Designing a nanobody against the PP2A scaffold subunit from Aphidius gifuensis: a residue-by-residue review

The target is the serine/threonine-protein phosphatase 2A 65 kDa regulatory subunit A alpha isoform-like from the wasp Aphidius gifuensis, and the sequence used here may be one domain of it. In PP2A, this subunit is the scaffold on which the catalytic and regulatory subunits assemble.

Target sequence: MSLRLNSIKKLLTIALALGAERTCSELMPFLTETIYNGDEVQLALAEQLGTFTPLVGRLDHVYCLLPPLEALATVDETVVRDKAVESLRNLASQHSPAYREDHFVPLVQRLTSGD

The binder is a nanobody of 112 residues, numbered here sequentially along the chain rather than by an antibody scheme.

Starting binder sequence: EVQLVESGGGLVQAGGSLRLSCVASGITLSGLYLAWYRQPPGNERDWVATIYYTFTTYADSVKGRFTVSRDNAKNTLYLQMNSLEPEDTATYYCWDYRNRIWGQGTLVTVSS

In silico complex, binder last:
Amino acid sequence: MSLRLNSIKKLLTIALALGAERTCSELMPFLTETIYNGDEVQLALAEQLGTFTPLVGRLDHVYCLLPPLEALATVDETVVRDKAVESLRNLASQHSPAYREDHFVPLVQRLTSGD
Amino acid sequence: EVQLVESGGGLVQAGGSLRLSCVASGITLSGLYLAWYRQPPGNERDWVATIYYTFTTYADSVKGRFTVSRDNAKNTLYLQMNSLEPEDTATYYCWDYRNRIWGQGTLVTVSS
């Protein structure tokens, strides 16, 4: 049920060991569906996911990081929401305007309609 | 009762196309992480594609040929399969990550 904080701090290492395909098909859905762990785990997730982009090495798979960040941007704890939004902005800044239009703009629209 | 029901499978020639459907009852698909998996004869289930809102990801073996989509009004998940190859022969399943539910599967046979 709950994620351990130490495991969250190793998410990049776990993602690299799984490879891009399993990170997107297994790890990211798992994280998205389990975000309701305690506030400290949520904050660690929001921080760690924002660090994945160039380190994962597959830019075409990097957008699979967006679903768990979107979920974290809607939780009750303001510190977690702020960190998730910061991480989303960091990821968006690393991508072309066309990529932002295709993937980030719809996410922002969902956040404004759901919040 | 919660159910996922796949349909649209059949026999098709290599190079052809099929569209699979997965209709949900007892749950609403909107907002869920959903996937297509396939099980070739005598093998394990392999991941094919995943969708969450507008985010889609694909296995390398199907990228560029398959498209996953969802129609929330019809509570239905789709898989458009183009340029089919004999290696695509499998039973195709839809998967709900949150509720951990499989459909019954629909058989796709691609003849050479």

No laboratory measurement stands behind anything below: the structures are computed models, and each mutation is judged by how confident a structure prediction model is in the resulting interface. Whether any of these nanobodies really binds is unknown.

The modelled site is a helical surface of the target with two characters. One part is greasy, built from Pro29, Leu66, Pro67, Ala71 and Leu107, with Tyr63 and Thr32 beside it. The other is charged, and mostly acidic: Glu21, Glu26, Glu33 and Glu70, with Arg110 as a basic exception. A good binder has to cover the first and answer the second.

In the starting model, all three binder loops take part. From CDR1, Tyr33 lies against the target's Pro29, Thr32 and Pro67. From CDR2, Tyr52 covers Thr32 and Pro67, Phe55 sits on Tyr63, Leu66 and Pro67, and Thr57 rests on Tyr63, while the backbone of Thr56 hydrogen-bonds to Tyr63. From CDR3, the side chain of Tyr97 hydrogen-bonds to the backbone of the target's Ser25 and also touches Pro29, and Arg98 forms a salt bridge with Glu33. Two framework residues help at the edge: Trp47 covers Glu21 and Ser25, and the backbone of Asp60 hydrogen-bonds to Glu21, although its own negative charge lies close to that glutamate.

The first round combines Y33N + Y53N + R98L. It comes out far behind the starting design in the prediction, which therefore remains the running best. Two of the three binder positions do visible work beforehand: Tyr33 covers Pro29, Thr32 and Pro67, and Arg98 pairs with Glu33. Tyr53 has no steady contact with the target. The model finds no placement for the triple variant that it trusts, so there are no new contacts to read. A likely reason is the loss of an aromatic ring and a positive charge together, since asparagine is smaller and more polar than tyrosine and leucine cannot pair with an acid. The round cannot say which loss matters more.

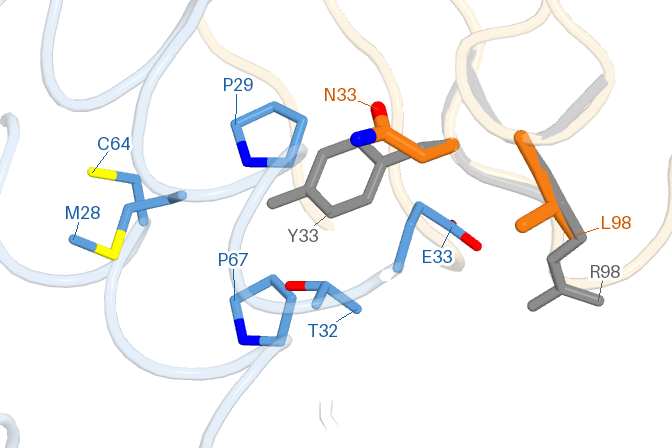
Y33N and R98L laid onto the earlier design's pose, old side chains gray and new ones orange, with the target's Met28, Pro29, Thr32, Glu33, Cys64 and Pro67 in blue. These views use one predicted model apiece and draw its polar contacts as dashes; the description keeps to bonds found in a majority of the models.

Next comes Y97M, a single mutation in CDR3. In the prediction it falls far behind, and the starting design stays the running best. Tyr97 gives the binder both a side-chain hydrogen bond to the backbone of Ser25 and a contact with Pro29. Methionine is also fairly large and greasy, but its side chain lacks the hydroxyl group of tyrosine, so losing the polar half of this contact may be what hurts. The variant's own placement is too uncertain to check that directly.

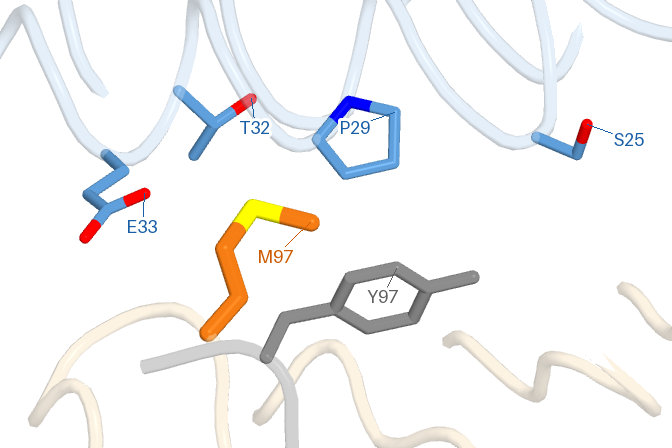
Y97M in CDR3, with the target's Ser25, Pro29, Thr32 and Glu33 drawn.

The third round joins T54R + F55Y + Y97R. The combination comes out far behind in the prediction, and nothing is carried forward. Before the change, Thr54 only grazes the target's Arg110, Phe55 covers Tyr63, Leu66 and Pro67, and Tyr97 holds Ser25 and Pro29. Again no trustworthy pose emerges. One plausible contribution is charge, as T54R sets a second positive side chain near Arg110. Yet Tyr97 is lost in the same round, so the blame cannot be divided, and F55Y cannot be judged from this company.

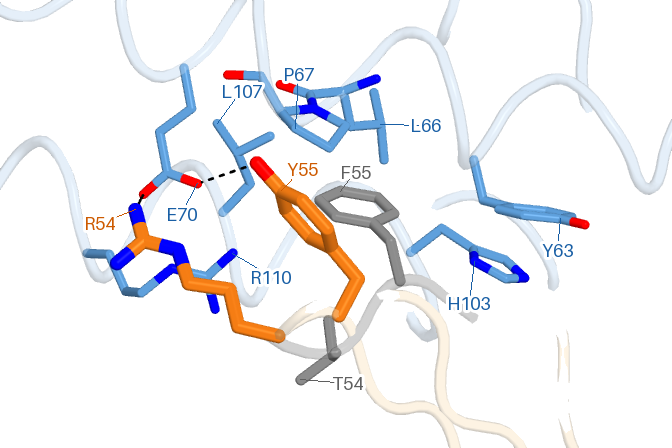
F55Y and T54R in CDR2, with the target's Tyr63, Leu66, Pro67, Glu70, His103, Leu107 and Arg110 drawn.

T56K follows, alone in CDR2. It comes out level with the running best, which keeps its threonine. Thr56 meets the target through its backbone, by a hydrogen bond to Tyr63, and Lys56 keeps that same bond. Because the side chain is not what makes the contact, exchanging a small polar group for a long charged one plausibly costs little and gains little.

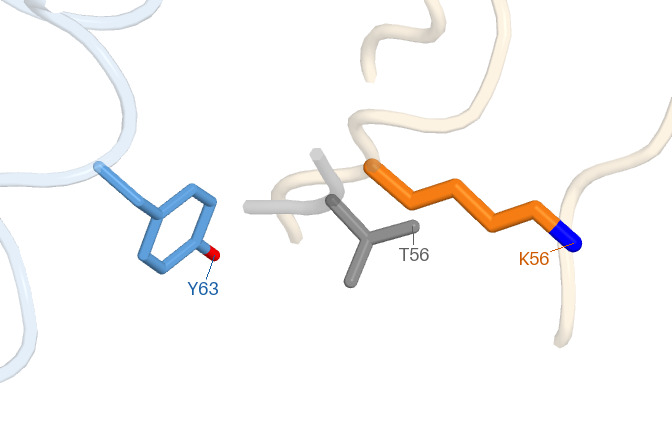
T56K in CDR2, with the target's Tyr63 drawn.

In the next round F55Y is tried by itself. It comes out ahead in the prediction and becomes the running best, so Tyr55 is carried forward. The aromatic ring still covers Tyr63, Leu66 and Pro67, as phenylalanine did, and the modelled side chain now also hydrogen-bonds to Glu70 and Arg110. The gain probably comes from adding a polar group at the border between greasy and charged surface without giving up the ring. It also suggests that F55Y was not, on its own, what sank the earlier triple.

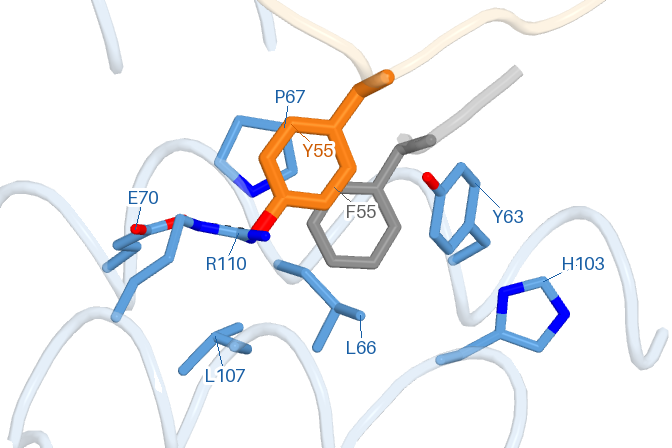
F55Y in CDR2, with the target's Tyr63, Leu66, Pro67, Glu70, His103, Leu107 and Arg110 drawn.

Y55F + A59P + Y97V now go in together, the first of them undoing the mutation just accepted. The set lands far behind in the prediction, and Tyr55, Ala59 and Tyr97 all stay. Tyr55 stands to lose its hydrogen bonds to Glu70 and Arg110, and Tyr97 its bond to the backbone of Ser25, while Ala59 makes only slight contact with Glu21. Valine is small and nonpolar, so it can replace neither the ring nor the polar group of Tyr97, which fits the earlier result with methionine. Proline also restricts the backbone, but its share of the damage cannot be separated here.

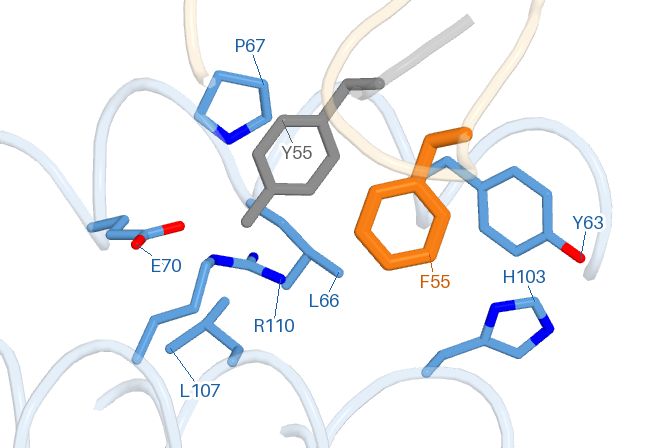
Y55F in CDR2, with the target's Tyr63, Leu66, Pro67, Glu70, His103, Leu107 and Arg110 drawn.

The following round is G31S + Y33H + T54V. It ends far behind the running best in the prediction, and none of the three is kept. Gly31 has no steady contact and Thr54 only brushes Tyr63 and Arg110, so Tyr33, resting on Pro29, Thr32 and Pro67, is the one with most to lose. Histidine is aromatic too, but smaller and more polar than tyrosine, and may cover this greasy patch less well. That reading stays tentative, because the mutations arrive together and the model offers no reliable pose.

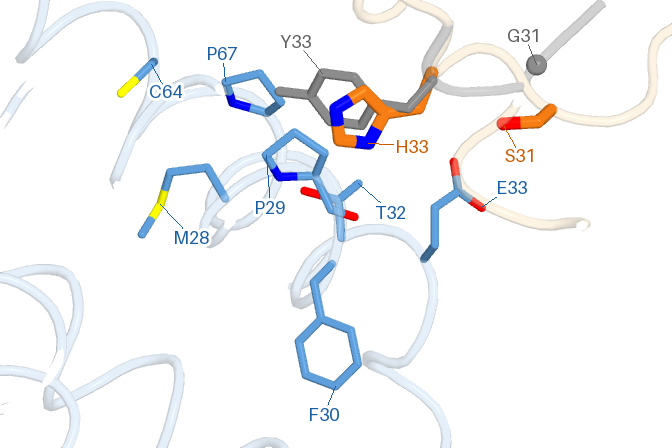
Y33H and G31S laid onto the earlier design's pose, with the target's Met28, Pro29, Phe30, Thr32, Glu33, Cys64 and Pro67 drawn.

S30D + Y52W + A59F is the next combination. In the prediction it comes out ahead, and all three mutations join Tyr55 in the running best. Tyr52 covered Thr32 and Pro67; Trp52 covers both and reaches Glu70 and Ala71 as well. At position 59, alanine barely met Glu21, whereas phenylalanine lies against it. Asp30, like Ser30 before it, has no steady contact. The larger aromatic surface is a reasonable explanation for the gain, but no round separates the three, so none can claim it alone.

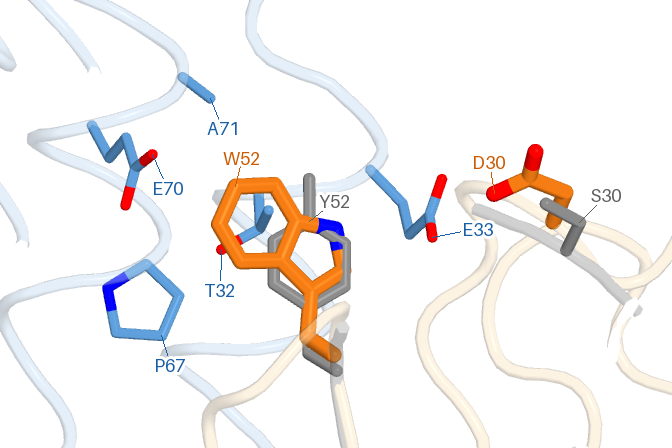
Y52W and S30D, with the target's Thr32, Glu33, Pro67, Glu70 and Ala71 drawn.

R98H tests the CDR3 arginine on its own. The variant comes out far behind in the prediction, and Arg98 stays. Arg98 lies along Glu33 and forms a salt bridge with it. Histidine is shorter and mostly uncharged at neutral pH, so it is likely a weaker partner for an acid. This single change shows that the model depends heavily on position 98, which the opening triple could only hint at.

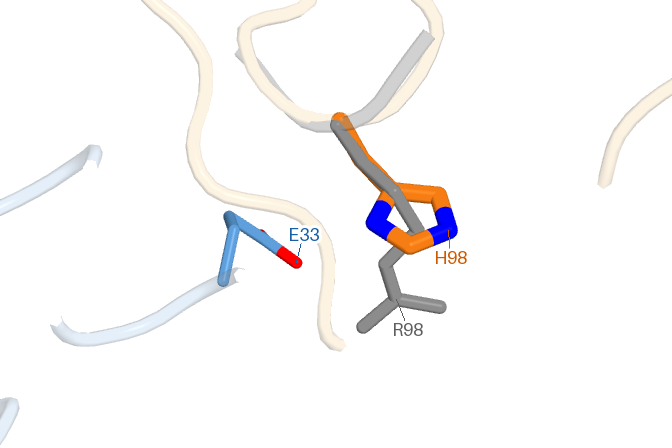
R98H laid onto the earlier design's pose, with the target's Glu33 drawn.

Y33Q then isolates the CDR1 tyrosine. It too drops far behind in the prediction, leaving Tyr33 in place. In the running best, Tyr33 covers Pro29, Thr32, Glu33 and Pro67, and its backbone hydrogen-bonds to Glu33. Glutamine has no ring and is more polar, a poor match for the two prolines. Asparagine and histidine failed here in mixed company; this result shows that losing the tyrosine can be enough by itself.

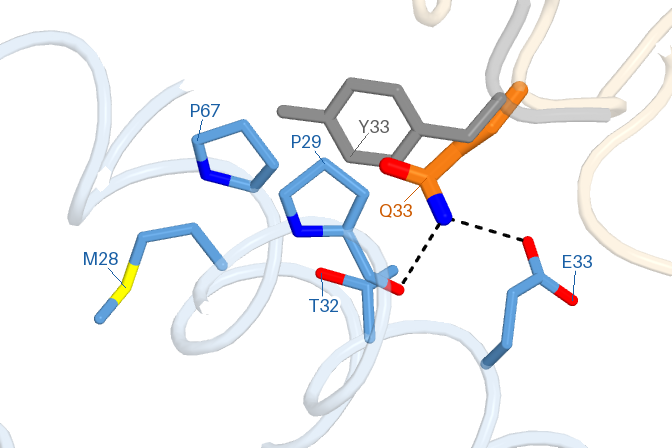
Y33Q in CDR1, with the target's Met28, Pro29, Thr32, Glu33 and Pro67 drawn.

One residue earlier in the same loop, L32N is tried. It comes out far behind in the prediction, and Leu32 is retained. The size of the drop is surprising, because Leu32 only grazes Glu33. The contacts don't account for it, and with no dependable pose for Asn32 the cause stays open.

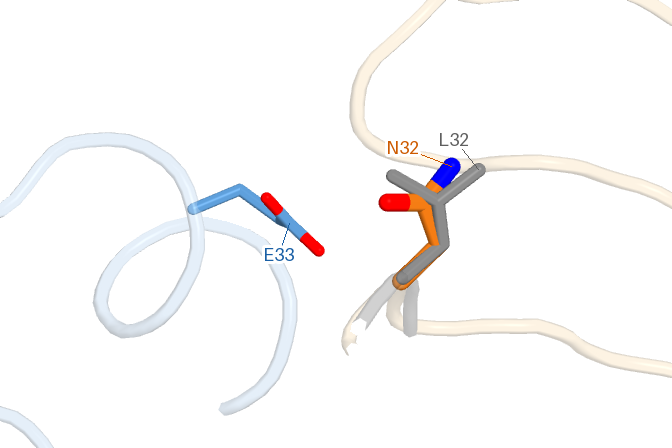
L32N laid onto the earlier design's pose, with the target's Glu33 drawn.

T54S is a small change in CDR2. It draws level with the running best in the prediction, so the threonine stays. Thr54 lightly touches Arg110; Ser54 lightly touches Arg110 and Tyr63. The two side chains are both small, uncharged and hydroxyl-bearing, which plausibly explains why the model hardly distinguishes them.

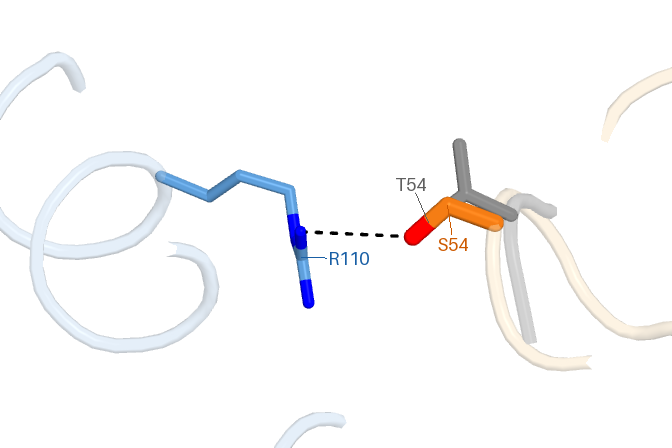
T54S in CDR2, with the target's Arg110 drawn.

Y33K + T50S + Y55F are combined next. They come out far behind in the prediction, and the running best is unchanged. Tyr33 covers the proline patch, and Tyr55 covers Leu66 and Pro67 while hydrogen-bonding to Glu70 and Arg110; Thr50 has no steady contact. Lysine brings a positive charge near Glu33 but no ring for the prolines, and that charge evidently does not rescue the combination. How much Y55F adds to the loss cannot be told from this round.

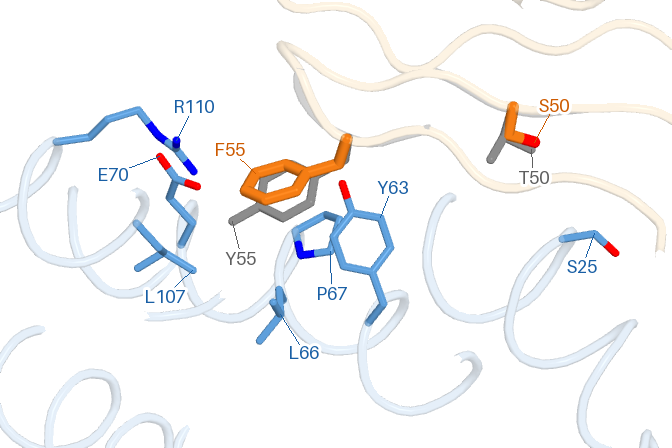
Y55F and T50S laid onto the earlier design's pose, with the target's Ser25, Tyr63, Leu66, Pro67, Glu70, Leu107 and Arg110 drawn.

T57N is a single mutation near the end of CDR2. It comes out ahead in the prediction, and Asn57 enters the running best. The contacts give little help in explaining why: Thr57 lightly touches Tyr63, and Asn57 touches Cys24 and Cys64 just as lightly. The gain is best taken as an observation about this position, without a mechanism attached.

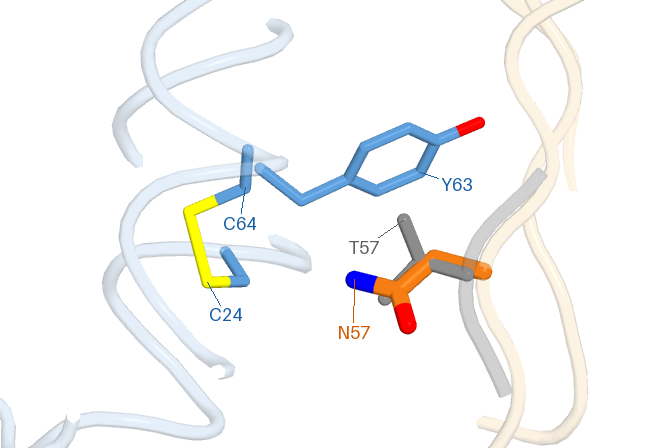
T57N in CDR2, with the target's Cys24, Tyr63 and Cys64 drawn.

R100I moves back to CDR3. It comes out behind in the prediction, plainly though not as drastically as the losses that leave no trusted pose, and Arg100 is kept. Neither arginine nor isoleucine has a steady contact with the target here. The mutation removes a positive charge facing a largely acidic site, which may matter at a distance, but no modelled contact confirms it.

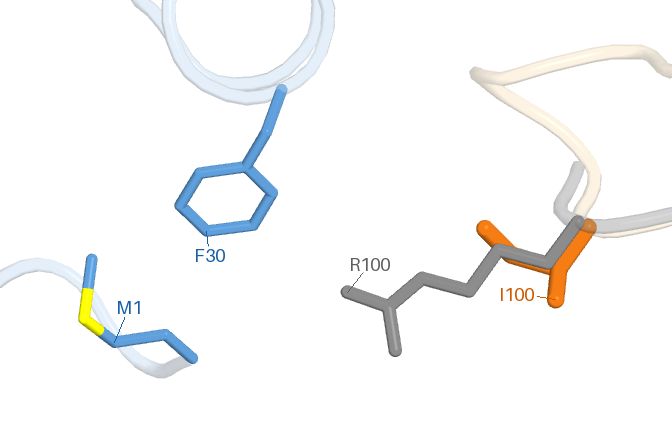
R100I in CDR3, with the target's Met1 and Phe30 drawn.

L32H returns to CDR1. This one comes out even with the running best in the prediction, and Leu32 is not replaced. Both side chains only graze Glu33. Position 32 thus tolerates histidine but not asparagine in the model. Histidine is the bulkier of the two, so size may be involved, though the contacts do not settle it.

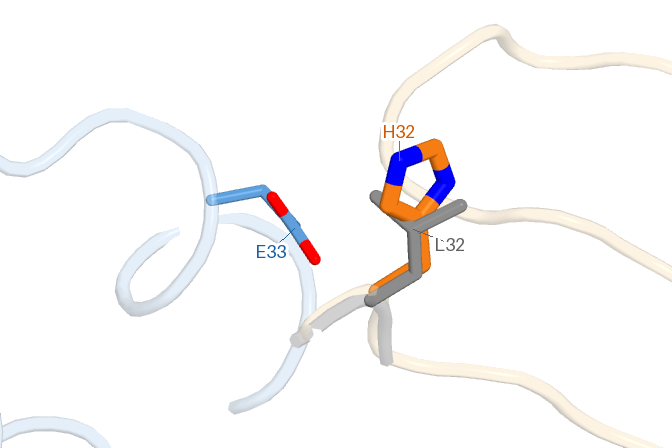
L32H in CDR1, with the target's Glu33 drawn.

The overall best is therefore the design carrying F55Y, S30D + Y52W + A59F, and T57N. It comes out far ahead of the starting nanobody in the prediction, with moderate confidence in its modelled interface.

Final binder sequence: EVQLVESGGGLVQAGGSLRLSCVASGITLDGLYLAWYRQPPGNERDWVATIWYTYTNYFDSVKGRFTVSRDNAKNTLYLQMNSLEPEDTATYYCWDYRNRIWGQGTLVTVSS

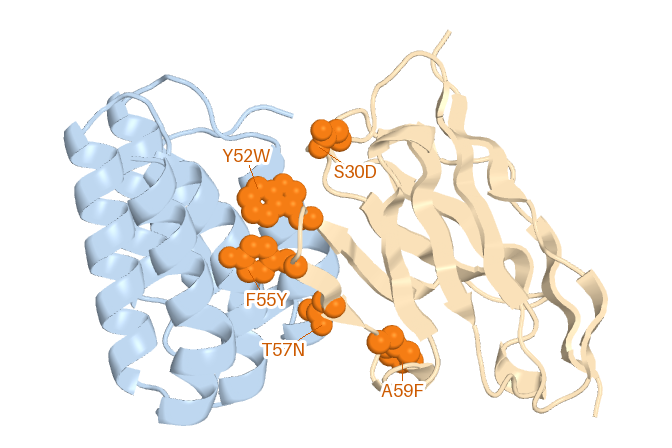
The whole final complex, target in pale blue and binder in pale orange, with the side chains that differ from the start shown as orange spheres.

What this target wants, as far as the predictions favor anything, is a set of aromatic side chains over its proline-rich patch, with polar or charged groups placed where that patch meets charge. Position 33 should stay tyrosine, against Pro29, Thr32, Glu33 and Pro67: glutamine fails there alone, and asparagine, histidine and lysine fail in combinations. Position 97 also favors tyrosine, which joins a hydrogen bond to the backbone of Ser25 with contact to Pro29; methionine fails alone, and valine and arginine fail in company. Position 98 needs arginine to pair with Glu33, since histidine alone is a large loss.

In CDR2, position 55 wants an aromatic ring with a hydroxyl group, able to cover Leu66 and Pro67 while hydrogen-bonding to Glu70 and Arg110. Broad aromatics at 52 and 59 look favorable, tryptophan over Thr32, Pro67, Glu70 and Ala71 and phenylalanine against Glu21, though they were tested only together and alongside S30D. Asparagine at 57 is favored for reasons the contacts do not show. Position 56 works through its backbone and accepts lysine, and position 54 accepts serine; larger or greasier choices at 54 appear only in failed combinations and remain unresolved.

The main things to avoid are trading the tyrosines at 33 and 97 for side chains without both a ring and a hydroxyl group, and removing the positive charge at 98. Residues with little or no contact also deserve care: Asn32 and Ile100 both set the prediction back, so a quiet position in the model is not necessarily a free one. Trp47, which covers Glu21 and Ser25, was never varied, and its importance is still an open question.